Engineer: How does a nanobody grip a sheet where exposed aromatic rings lie among charged side chains? The target is a YwqK family antitoxin from a Flavobacteriales bacterium.

Target: MKTIAQQINWDFKANGRLEIKDKNGNQIYTEGSSGYWEKWKCNSQGKVIYHEYSDGFWTKSEYDSNGNEIYWENSEGFWVKREYDSQGNRIYYEFSDGKIIDNRPKSCEDKEIEIDGVKYKLTKV

Starting nanobody: EVQLVESGGGLVRAGGSLRLSCAASLRTFDLYRYRLGWFRQDPGKEREFVAAIFLLSGHKSYPDSVKGRFTISKDNARNAVYLQMNNLKPEDTAVYYCAVWRSGRPGLGEYAYWGQGTQVTVSS

Analyst: It has to cover the rings while giving nearby charges suitable partners. Every structure and binding effect here comes from computation, not measurement. Numbering runs sequentially along each chain, without an antibody scheme.

Engineer: In the binder's CDR1, F29 rests on target Y93, while R33 pairs with target E69 near target R82. Sort F29L+R33K by prediction: stronger binder, weaker binder, or no change.

Analyst: Stronger, as modelled, so this becomes the current lead. L29 touches target Y93 and I101. K33 keeps the salt bridge and adds packing on target W72, though it remains near R82. Extra nonpolar contact may help, but neither substitution can be credited alone.

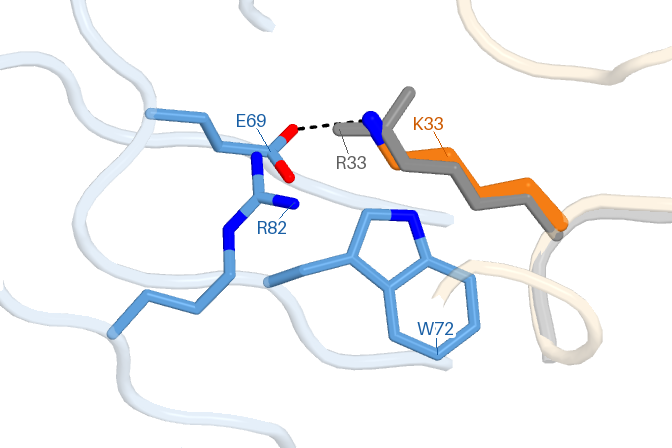
R33->K beside target E69, W72 and R82, with the old side chain gray, the new orange and target residues blue. Dashes in these pictures mark polar contacts in a single prediction; a bond that most other predictions lack is treated as absent in the text.

Engineer: Binder D30 forms salt bridges with target R82 and R90. Would D30->E make the binder better?

Analyst: Probably not; predicted binding looks unchanged. Both bridges survive, suggesting that these flexible arginines accommodate either acid. D30 stays.

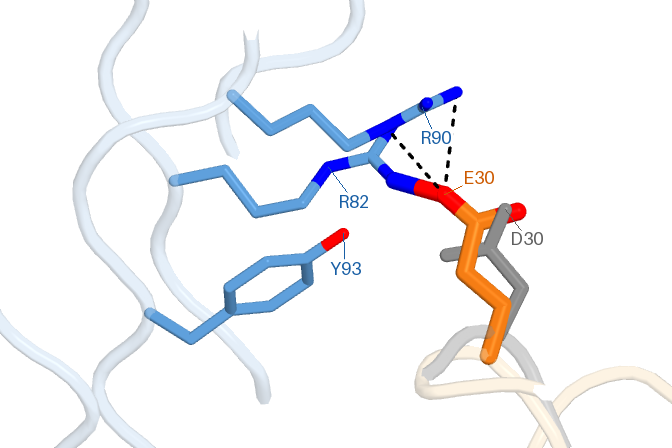
D30->E with target R82, R90 and Y93.

Engineer: In CDR2, F54 lies against target Y53 and F57, and binder S57 grazes target N74 and E76. Does F54->G + S57->E weaken or strengthen binding?

Analyst: It weakens predicted binding, so neither is kept. G54 loses the ring contacts, E57 puts negative charge near target E76, and binder R35 loses its bonds to target Y36 and E38. Lost packing and repulsion could both contribute.

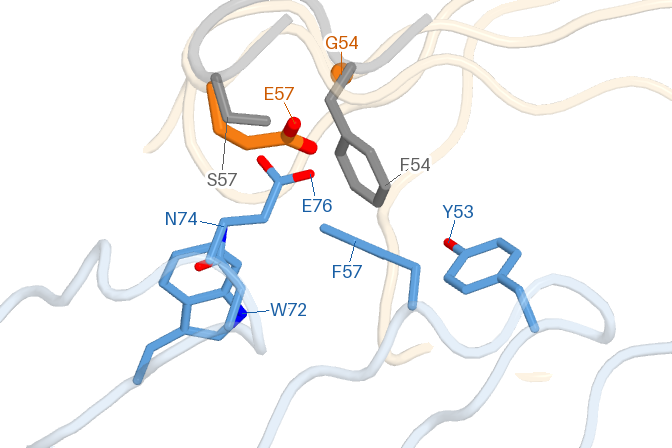
F54->G + S57->E with target Y53, F57, W72, N74 and E76.

Engineer: W101 in CDR3 makes no lasting target contact. Is W101->G stronger, weaker or unchanged?

Analyst: Unchanged in the prediction, and the current lead stands. Glycine makes no lasting contact either, which may explain the tolerance, although the backbone of binder G104 loses a hydrogen bond to target H51.

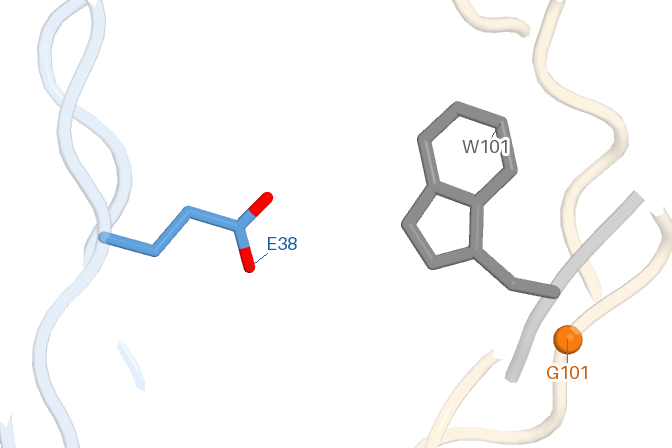
W101->G with target E38.

Engineer: K60 in CDR2 only brushes target D55. Would K60->P improve the binder?

Analyst: Probably, yes. Predicted binding improves, and P60 joins the current lead. It still only brushes D55, and some framework packing disappears, so the contacts offer no clear explanation. Proline may restrain the backbone helpfully.

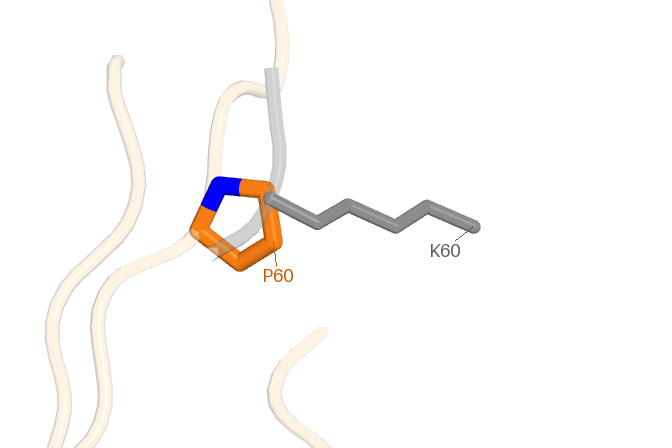
K60->P, with no target residue close enough to draw.

Engineer: R35 in CDR1 hydrogen-bonds to target Y36, pairs with target E38 and leans on target Y53. Does R35->K weaken or strengthen binding?

Analyst: The model says it weakens, so R35 stays. Lysine keeps the salt bridge and hydrogen-bonds to Y53, but loses the Y36 bond and the packing. Arginine's broad, flat tip seems better at serving these neighbours together.

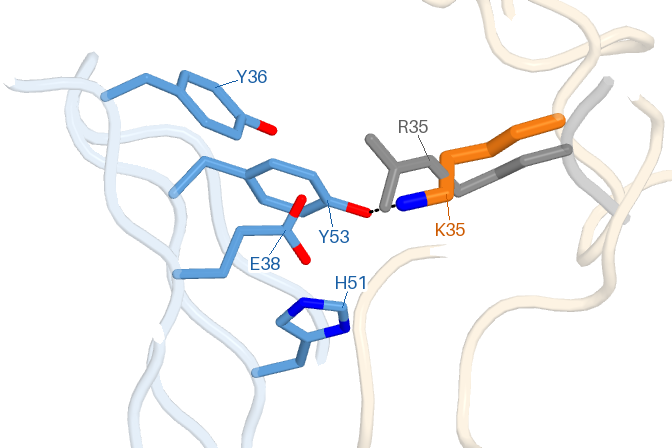
R35->K with target Y36, E38, H51 and Y53.

Engineer: R35->K + F54->I changes that arginine along with the binder ring lying on target Y53 and F57. Stronger, weaker or no change?

Analyst: Far weaker by prediction, and it is dropped. No reliable pose emerges. Since it fares worse than R35->K alone, branched isoleucine appears a poor replacement for the flat ring, at least alongside K35.

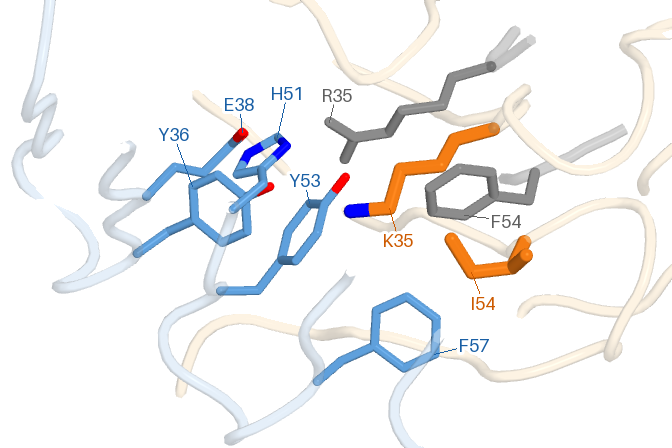
R35->K + F54->I with target Y36, E38, H51, Y53 and F57.

Engineer: Binder S57 skims target N74, while P106 in CDR3 nestles against target N26, W40, C42 and V48. Would S57->D + P106->I help?

Analyst: Probably not; predicted binding is far worse, and the current lead stays. The pose is too uncertain to read contacts from. An acid near target E76 or a loop deprived of proline could be responsible.

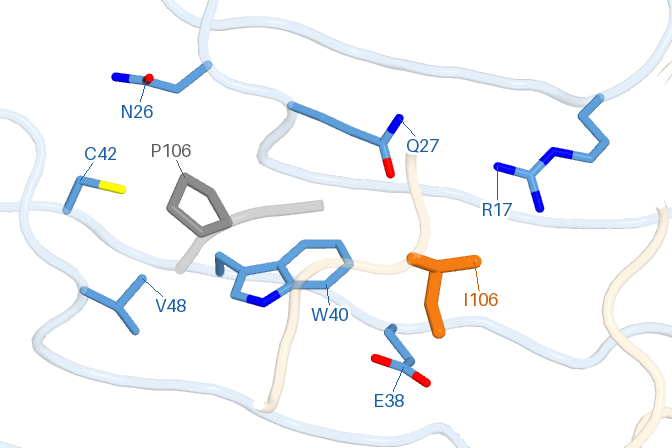
P106->I laid onto the earlier design's pose, near target N26, W40, C42 and V48.

Engineer: Y32 in CDR1 hydrogen-bonds to target E69 and R82 and covers target W72, F78 and V80. Does Y32->W + P106->M, which also removes that nestled proline, weaken or strengthen binding?

Analyst: It greatly weakens modelled binding and is discarded. W32 spreads onto target R82, Y93 and F95 but loses the hydrogen bonds, while M106 retains only target N26. Either loss might outweigh the broader aromatic contact.

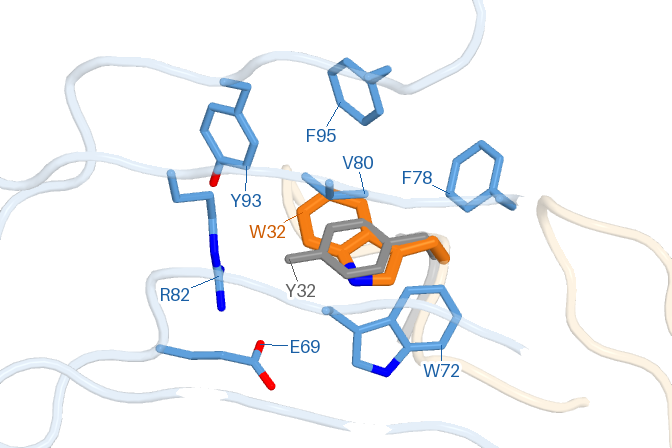
Y32->W with target E69, W72, F78, V80, R82, Y93 and F95.

Engineer: Binder D30 pairs with target R82 and R90 and hydrogen-bonds to target Y93. G107 in CDR3 lightly touches target Q27 and W40. Where does D30->K + G107->E fall: stronger, weaker or unchanged?

Analyst: Far weaker, as computed, so neither carries forward. There is no trustworthy pose. Lysine facing arginines should be repelled, and glutamate may crowd the loop, but their effects cannot be separated.

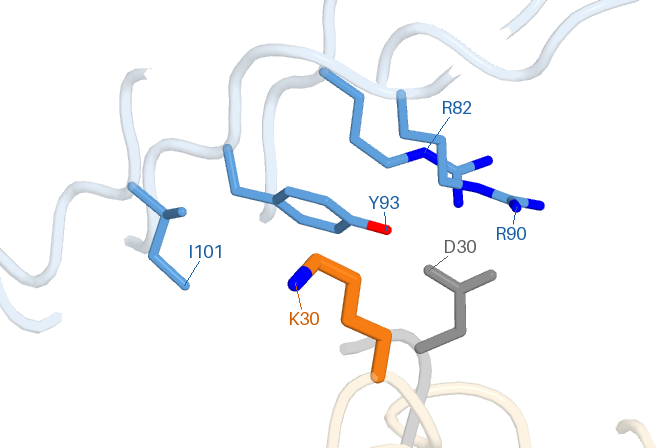
D30->K laid onto the earlier design's pose, with target R82, R90, Y93 and I101.

Engineer: Would P106->R alone make a better binder, replacing the proline against target N26, W40, C42 and V48?

Analyst: Probably not; the prediction is worse, and proline stays. Arginine trades those contacts for target Q27. A compact nonpolar ring likely suits this patch better than a long, charged chain.

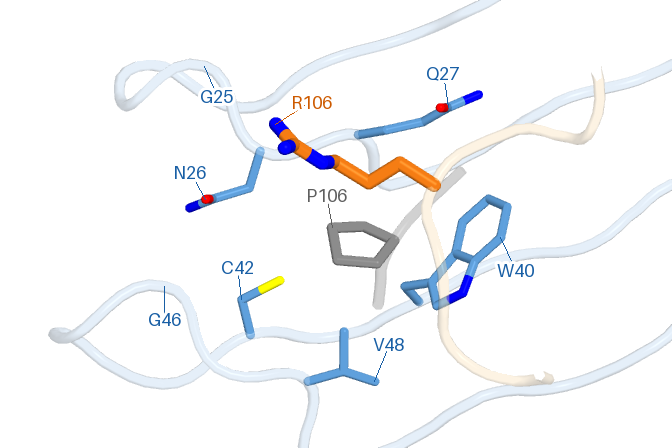
P106->R near target N26, Q27, W40, C42 and V48.

Engineer: Next door, binder R105 has only glancing contact with target W40 and V48. Does R105->V weaken or strengthen binding?

Analyst: It strengthens predicted binding, and V105 enters the current lead. Valine touches those residues just as lightly, so contacts don't explain the gain. Perhaps its branched side chain steadies the loop.

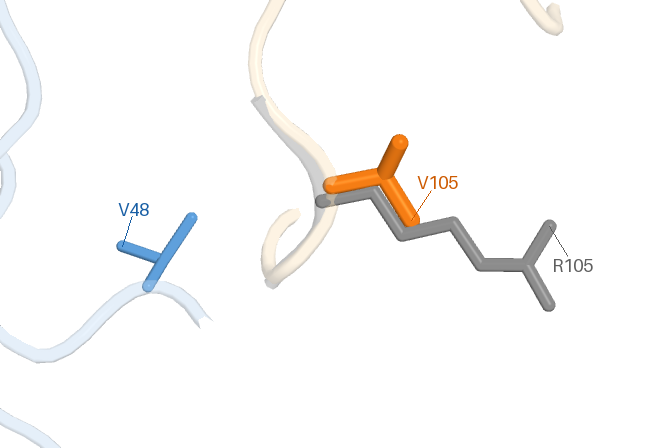
R105->V with target V48.

Engineer: With V105 present, binder P106 sits against target Q27, W40 and V48. Sort P106->R here: stronger, weaker or no change.

Analyst: Far weaker in the model, so the current lead holds. R106 touches target N26 and Q27 and hydrogen-bonds to the backbone of target G46. That apparently cannot repay leaving W40 and V48.

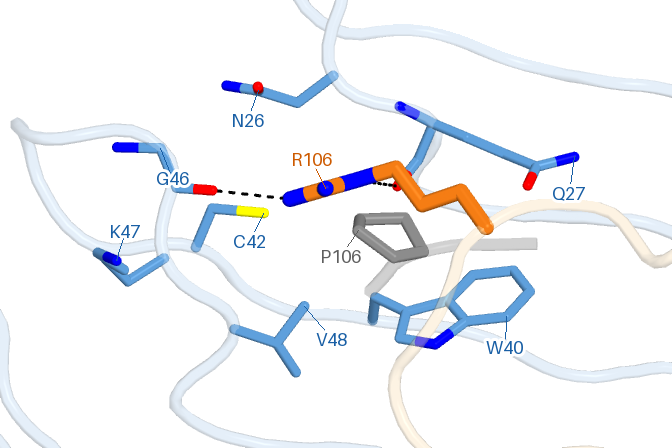
P106->R near target N26, Q27, W40, G46 and V48.

Engineer: D30->E + P106->R replaces the same proline and the binder acid bridging target R82 and R90. Would that be better?

Analyst: Probably not; computed binding is worse, and neither is kept. E30 bridges only R82. R106 reaches target Q27, W40 and the G46 backbone, but again misses target V48. Retaining W40 might explain the milder decline.

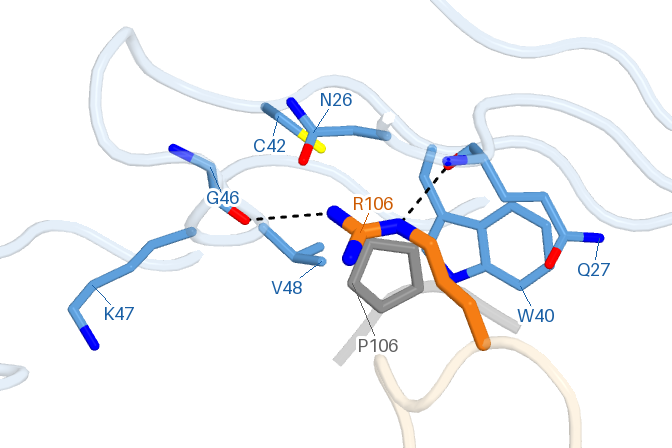
P106->R near target Q27, W40, G46 and V48.

Engineer: H59 in CDR2 hydrogen-bonds to target D55 and E76 and rests on target F57. Does H59->M weaken or strengthen binding?

Analyst: It is predicted to weaken it, so H59 stays. Methionine merely grazes E76, and binder R35 switches its salt bridge from target E38 to D55. The target's acids probably favor a hydrogen-bond donor, which methionine's side chain lacks.

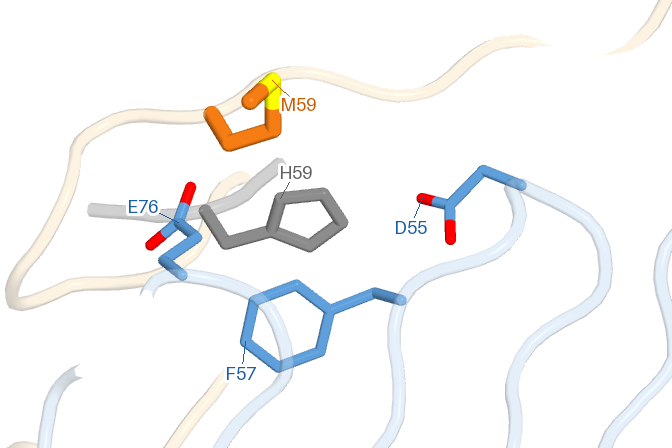
H59->M with target D55, F57 and E76.

Engineer: In CDR3, W101 has no stable target partner, and E110 sits near the like-charged target E19. Is W101->Y + E110->K stronger, weaker or unchanged?

Analyst: Weaker by prediction, so it is set aside. The acid pairing disappears, but neither new residue holds onto the target. The contacts leave this decline unexplained.

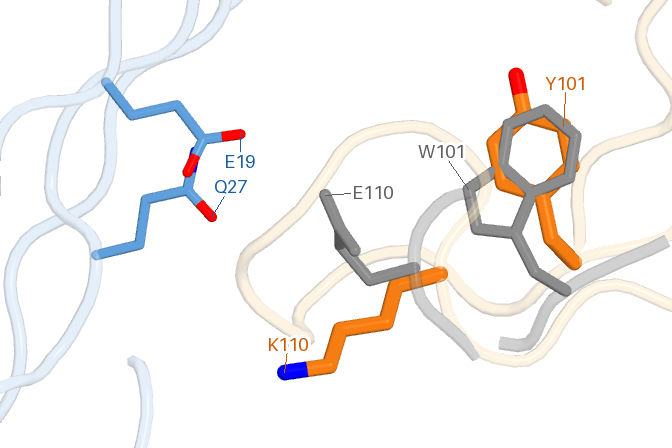
W101->Y + E110->K with target E19 and Q27.

Engineer: Which design comes out best overall?

Analyst: The one carrying F29->L + R33->K + K60->P + R105->V. Its predicted binding is far better than the starting nanobody's, with moderate confidence in the modelled interface.

Final sequence: EVQLVESGGGLVRAGGSLRLSCAASLRTLDLYKYRLGWFRQDPGKEREFVAAIFLLSGHPSYPDSVKGRFTISKDNARNAVYLQMNNLKPEDTAVYYCAVWRSGVPGLGEYAYWGQGTQVTVSS

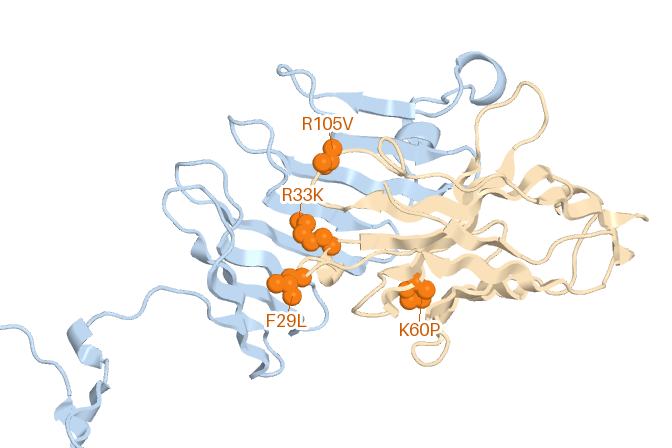
The whole final complex, with the target pale blue, the binder pale orange and side chains changed from the start as orange spheres.

Engineer: What does this target want from a binder?

Analyst: The predictions favor side chains that combine packing with well-placed polar bonds. In CDR1, that means an acid at 30 facing target R82 and R90, and arginine at 35 for target Y36, E38 and Y53. Binder L29 and K33 are favored as a pair. Binder Y32 supplies both packing and hydrogen bonds, though no design isolates its contribution.

In CDR2, they favor an aromatic ring at 54 against target Y53 and F57, and histidine at 59 between target D55 and E76. In CDR3, they favor proline at 106 against target W40 and V48. Binder P60 and V105 improve predicted binding with hardly any contact, so the edges of the interface deserve attention too.

The predictions argue against lysine at binder position 35, methionine at 59 and arginine at 106. Less certainly, because the evidence comes from paired substitutions, they also disfavor a positive charge at 30 and acids at 57.